Client: A tyrosine in a loop of my target, 14 kDa phosphohistidine phosphatase, lies against the first helix of a minibinder.

The target: MADALSKVPDVDIDPEGVSKYIQVNLKVKGGNDHKVIVRGTKTAEYHNHIFQKVNPAMEALGLECNCLGGGKIDHNNTEKKLRVFGESTAYGKADHAVTVEKLKCVFKDYEITME

The starting binder: GPPPPPPESAAEARRKKLAQLYVDLSVIRQRLAKARREGDPAMIRKVLAAMRYAKRLIEEVKAQ

Predicted structure:
Amino acid sequence: MADALSKVPDVDIDPEGVSKYIQVNLKVKGGNDHKVIVRGTKTAEYHNHIFQKVNPAMEALGLECNCLGGGKIDHNNTEKKLRVFGESTAYGKADHAVTVEKLKCVFKDYEITME
Amino acid sequence: GPPPPPPESAAEARRKKLAQLYVDLSVIRQRLAKARREGDPAMIRKVLAAMRYAKRLIEEVKAQ
Repeated sequence: MADALSKVPDVDIDPEGVSKYIQVNLKVKGGNDHKVIVRGTKTAEYHNHIFQKVNPAMEALGLECNCLGGGKIDHNNTEKKLRVFGESTAYGKADHAVTVEKLKCVFKDYEITME
Repeated sequence: GPPPPPPESAAEARRKKLAQLYVDLSVIRQRLAKARREGDPAMIRKVLAAMRYAKRLIEEVKAQ
């Protein structure tokens, strides 16, 4: 049986622009399986708005969310650059190194940096 | 068509920053309630530190 974790993409960010992003730990309810996902969108006024969208979607899959922190991602699709920076006052600063590694798996041939 | 809106004023930027910080404080209070329900003392300490920080930021913006 494919588990619910494998159905959730590790990264879902807007294709262009400066977005707020959050880093979320997903855990299978009643088990020990977990992974970290990255979610960001330029239409979110607050980091909490991203969590409010992500959390019920994951709960519907039997997954528990714990927001690990946030920041911003500057996605320049034209120049193939991603810059990960900043923090969330509400959730704290995400471990941007983890986010960069996940972005590298999805965005091949990009220059990906953090601050 | 209508002209583009003028650039954001300093007063508008300040009001937006305060609104953001109050939303952040609301989220921090929710996180505190959750940490207490789950009996997670490390998370309680972390969230209380975040609360103190958010309150300091609010006072700093108000003083500008």

What holds them together?

Consultant: That tyrosine, Y46, meets the binder's Q20 and V23, while binder residues D24, V27, I28 and R31 line the target's T89–Y91 loop. Every structure and binding effect here is computed, not measured. Edits name binder residues, and their contact partners are the target's.

Client: What about I28L with L57F? I28 rests on A90, and L57 grazes T89.

Consultant: Computed binding drops sharply, and no reliable pose emerges. Altered branching or added bulk may spoil the fit.

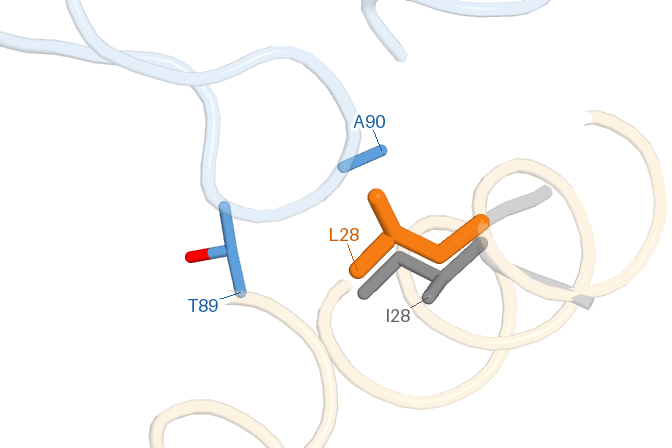
I28L overlaid on the parent's pose near T89 and A90, with the old side chain gray, the new orange and target residues blue. In every panel, a dashed line is a polar contact in that particular model; the text follows the consensus of the predictions, so the two can differ.

Client: And I28M with R31L? R31 hydrogen-bonds to the A90 backbone and lies against Y91.

Consultant: The calculation strongly disfavors the pair and cannot place the binder confidently. Leucine's side chain cannot donate that bond, though I28M may also contribute.

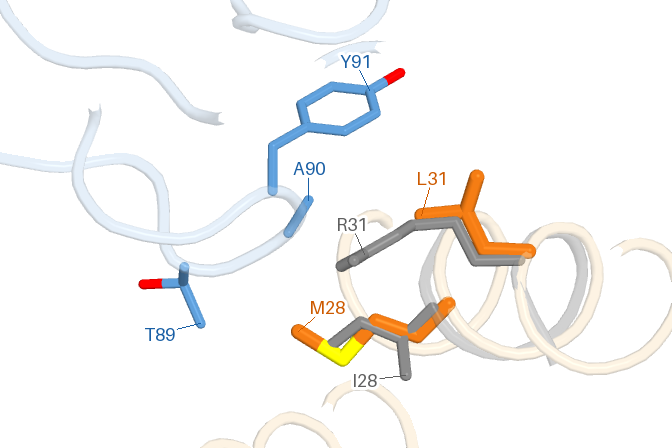
I28M and R31L overlaid on the parent's pose beside T89, A90 and Y91.

Client: L21 only brushes T89. What does L21A do?

Consultant: It is predicted to weaken binding. Alanine makes no lasting contact, although the binder's Y53 now meets T89. Leucine may help support the interface's edge.

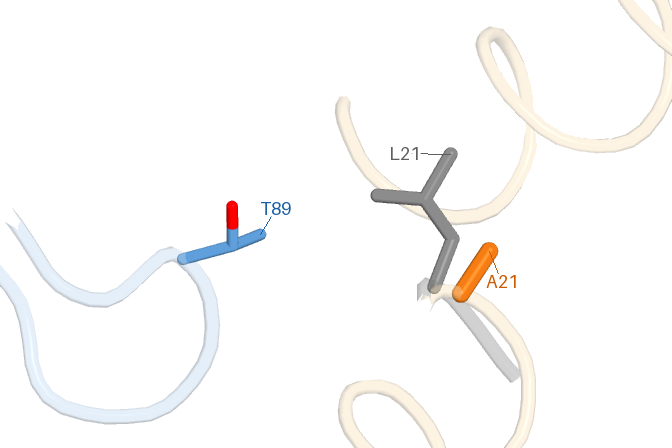
L21A with target T89.

Client: Take V27K with R31Q, where V27 nestles against N48, A90 and Y91.

Consultant: This design underperforms badly in silico, with no dependable pose. Lysine may bury a charge, and glutamine may fall short of the backbone.

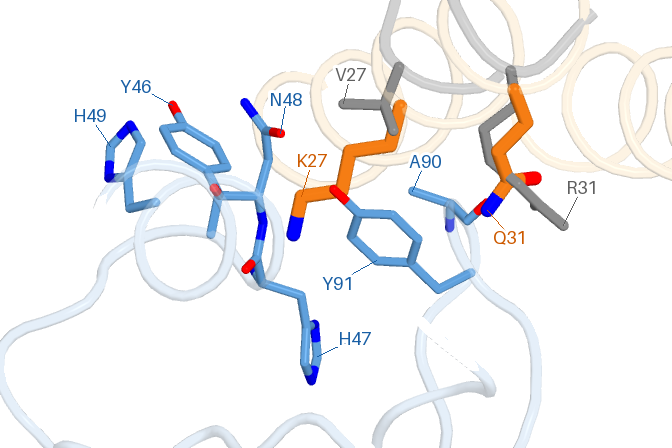
V27K and R31Q overlaid on the parent's pose near N48, A90 and Y91.

Client: How about V23Y with R45A? V23 touches Y46, and R45 has no regular partner.

Consultant: Computed binding goes up, making this the parent sequence for further edits. Y23 packs against Y46 and N48 and hydrogen-bonds to N48 and H49, while A45 stays clear. The hydroxyl-tipped ring is the likelier cause, though it is not isolated.

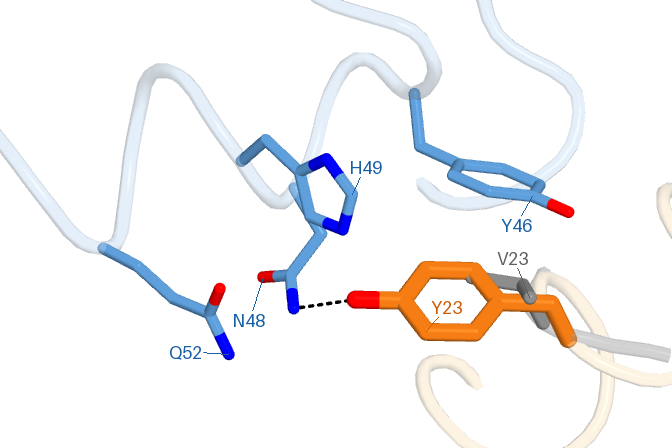
V23Y among Y46, N48, H49 and Q52.

Client: Then L21H with V27Y, changing the light T89 contact and the valine by N48, A90 and Y91?

Consultant: The calculation disfavors it. H21 loses T89, while Y27 keeps valine's partners and hydrogen-bonds to Y91. The binder's Y53 and L57 also engage E87 and T89. Losing leucine, or crowding at 27, may outweigh those gains.

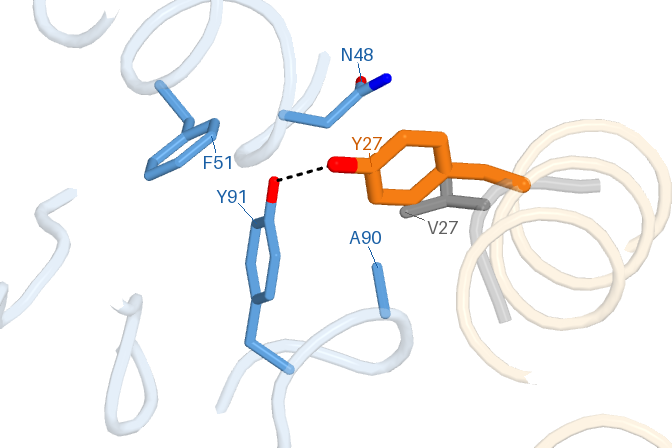
V27Y with N48, F51, A90 and Y91.

Client: What of Y23V with Y53E? Y23 spans Y46, N48 and H49, and Y53 skims E87.

Consultant: Together they are predicted to weaken binding. V23 retains only Y46, and E53 has no stable contact. Lost hydrogen bonds could explain it, as could repulsion from E87.

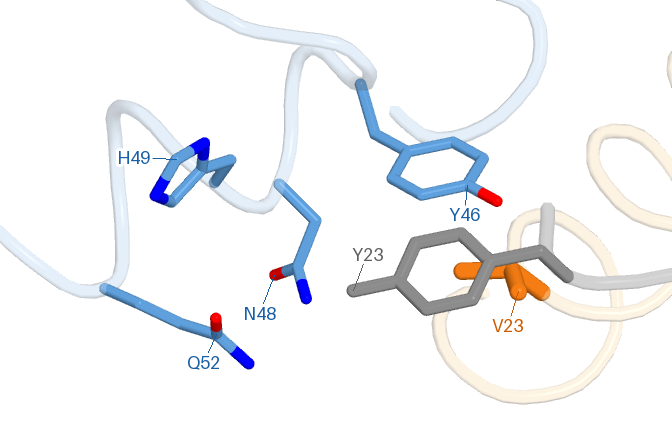
Y23V beside Y46, N48 and H49.

Client: And R31Y alone, replacing the arginine on A90 and Y91?

Consultant: Computed binding falls steeply, leaving no trustworthy pose. A rigid ring probably cannot reproduce arginine's flexible reach to the backbone.

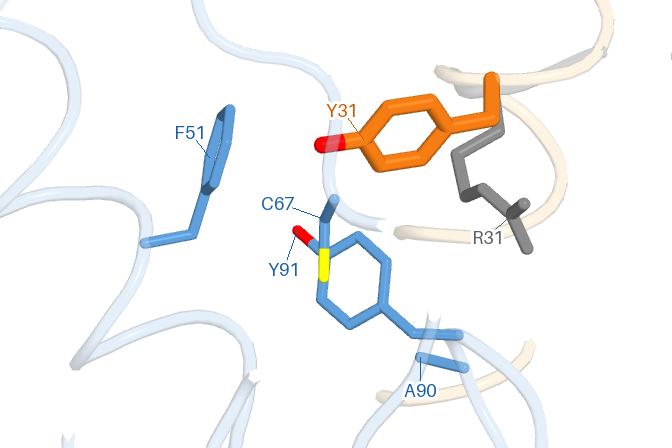
R31Y overlaid on the parent's pose near F51, C67, A90 and Y91.

Client: D24 sits on T89 and A90, and I28 on A90. How do D24Q and I28E fare?

Consultant: They are heavily disfavored by the calculation, and the pose is uncertain. A longer residue at 24 or a charge at 28 may not suit such close packing.

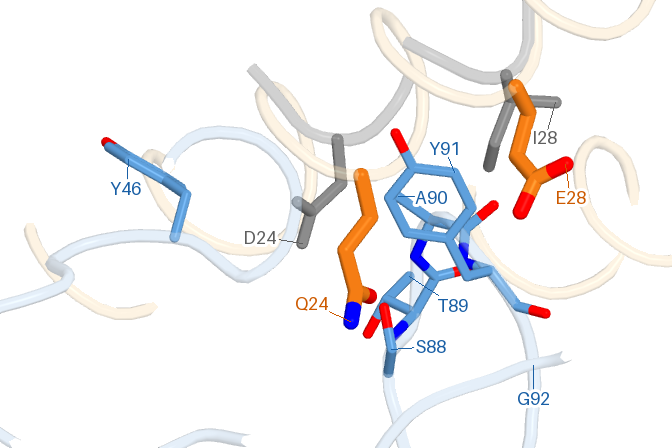
D24Q and I28E overlaid on the parent's pose by T89, A90 and Y91.

Client: P41, in the second helix, has no lasting target contact. What about P41E?

Consultant: Computed binding is essentially unchanged, so the parent sequence stays. Glutamate finds no partner either.

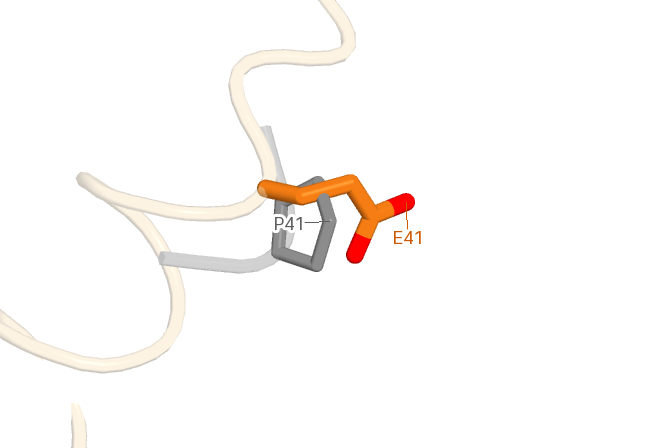
P41E, with no target residue close enough to draw.

Client: A50 just reaches T89. What happens with A50L?

Consultant: It is predicted to strengthen binding greatly and joins the parent sequence. L50 packs against Y91, while the binder's I28 gains T89 and Y53 hydrogen-bonds to E87. Leucine probably fills space that alanine leaves empty.

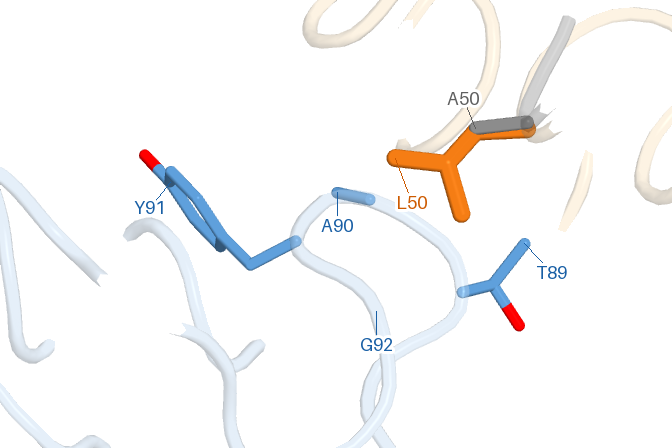
A50L beside T89, A90, Y91 and G92.

Client: Consider Y23M with K46W. Y23 bonds to N48 and H49, and the binder's K46 grazes L68 and Y91.

Consultant: That design underperforms by a wide margin in silico. M23 keeps only Y46, W46 merely brushes Y91 and G92, and I28 loses T89. The missing hydroxyl is a plausible cause, but tryptophan's bulk may matter too.

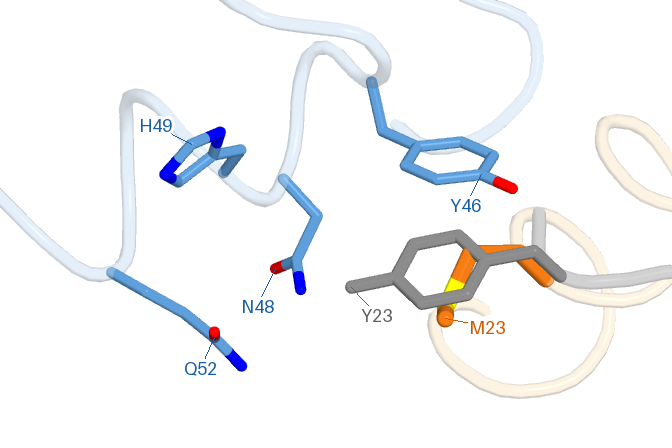
Y23M with Y46, N48 and H49.

Client: And M51K, where methionine has no consistent partner?

Consultant: The calculation is indifferent, and the edit is not kept. Lysine also stays off the target.

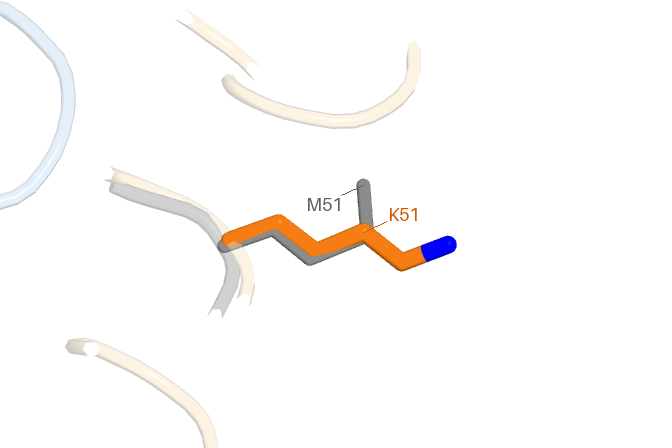
M51K, with no target residue near enough to show.

Client: V27 now rests on N48 and A90. What does V27A do?

Consultant: Computed binding goes down a long way. A27 touches only N48 and I28 loses T89, although Y23 gains packing on H49. Removing valine's methyl groups probably leaves a gap.

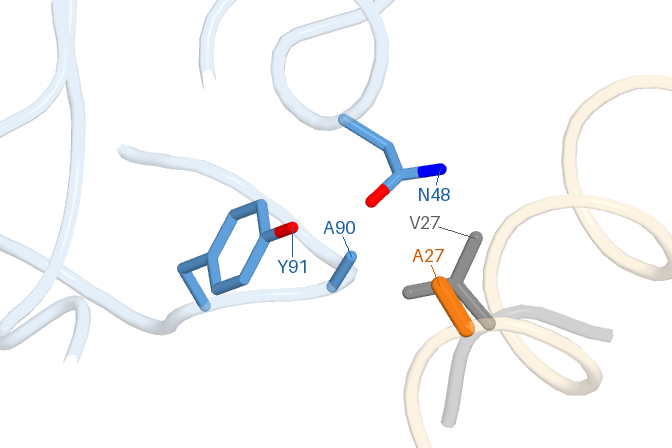
V27A with N48, A90 and Y91.

Client: How about A19R with Q20E? A19 brushes Y46, and Q20 lies against it.

Consultant: The pair outperforms in silico and enters the parent sequence. E20 keeps Y46 and forms a salt bridge with the target's K20, while R19 skims E45 and Y46. The binder's L21 and Y53 also pack against T89 and E87. Charge matching probably helps, but the credit cannot be divided.

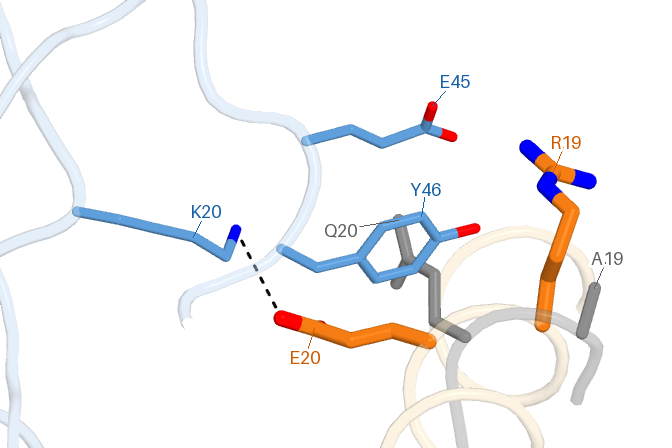
A19R and Q20E with target K20, E45 and Y46.

Client: What of K46R with V61A? K46 lightly touches L68 and Y91, and V61 has no steady partner.

Consultant: Computed binding holds level, so neither is carried forward. R46 hydrogen-bonds to the L68 and Y91 backbones, and A61 stays clear. The contacts do not explain why nothing improves.

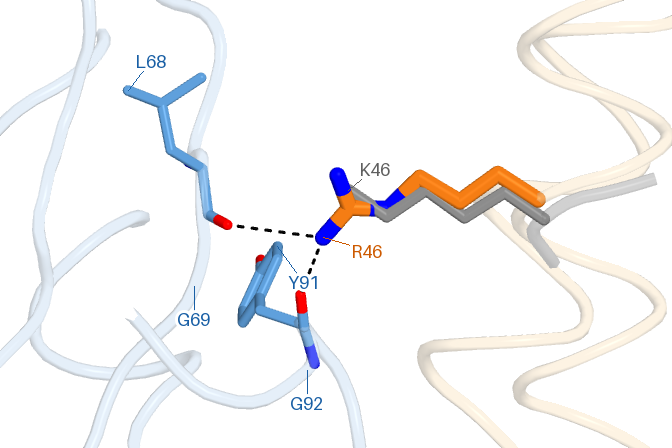
K46R near L68, G69, Y91 and G92.

Client: And M43Q, where methionine grazes N66?

Consultant: It is predicted to leave binding about the same and is not adopted. The contact disappears, suggesting it matters little.

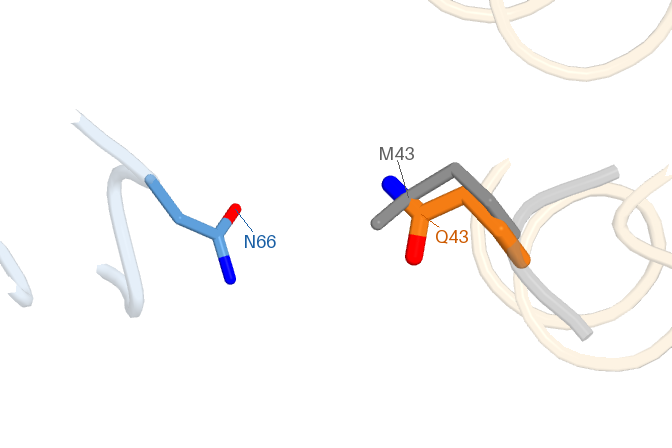
M43Q with target N66.

Client: Take I28N with Y53A. I28 covers T89 and A90, and Y53 packs and hydrogen-bonds with E87.

Consultant: The calculation strongly disfavors them. N28 bonds to the A90 backbone, and D24 to both that backbone and T89. However, A53 leaves E87, Y23 loses its H49 bond, and V27 loses A90. The new polar contacts apparently cannot replace what is lost.

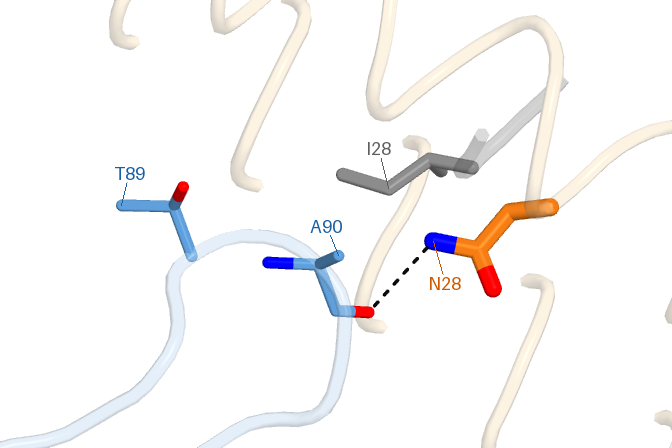
I28N beside T89 and A90.

Client: What about Y23N with R31L? Y23 bonds to N48 and H49, and R31 to the A90 backbone.

Consultant: They are predicted to weaken binding severely. N23 touches only Y46 and L31 only Y91, while I28 loses T89 and Y53 its packing on E87. Asparagine is probably too short for those bonds, and leucine lacks a donor.

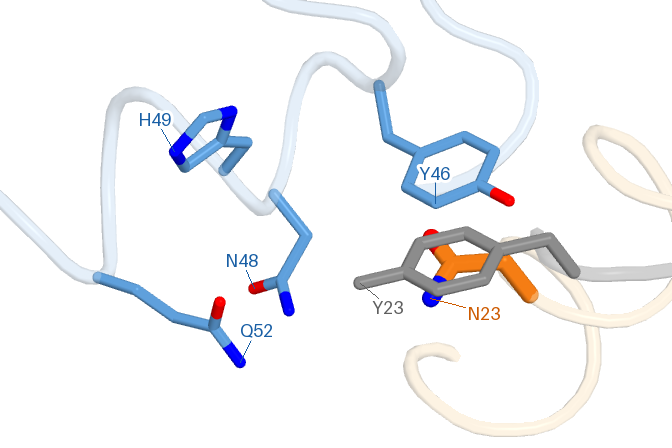
Y23N with Y46, N48 and H49.

Client: Which design is best overall?

Consultant: The one carrying A19R, Q20E, V23Y, R45A and A50L. It far outperforms the start in silico, with a confidently predicted interface.

Its sequence: GPPPPPPESAAEARRKKLRELYYDLSVIRQRLAKARREGDPAMIAKVLALMRYAKRLIEEVKAQ

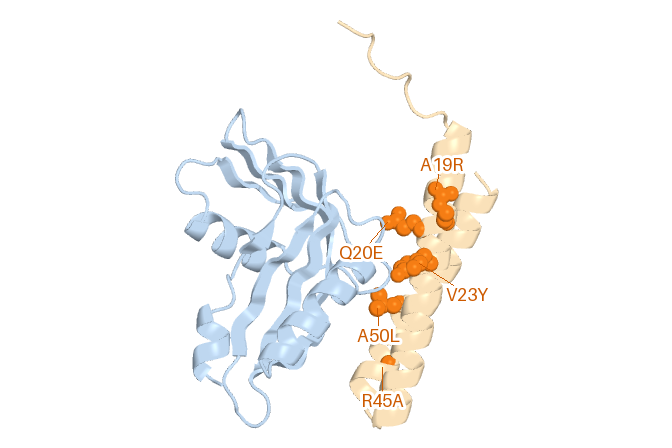
The final complex, with the target pale blue, the binder pale orange and side chains changed from the start as orange spheres.

Client: So what does this target want?

Consultant: The predictions favor close nonpolar packing on its T89–Y91 loop, flanked by polar contacts. Single edits support the binder's leucines at 21 and 50, valine at 27, and arginine at 31, which reaches the A90 backbone. Combined edits point, less certainly, to tyrosine at 23 for Y46, N48 and H49, glutamate at 20 for the target's K20, D24 and I28 against the loop, and tyrosine at 53 for E87. The calculations argue against shrinking 21 or 27, replacing R31 or Y23, and trading packing for extra hydrogen bonds. Binder positions 41, 43 and 51 appear tolerant.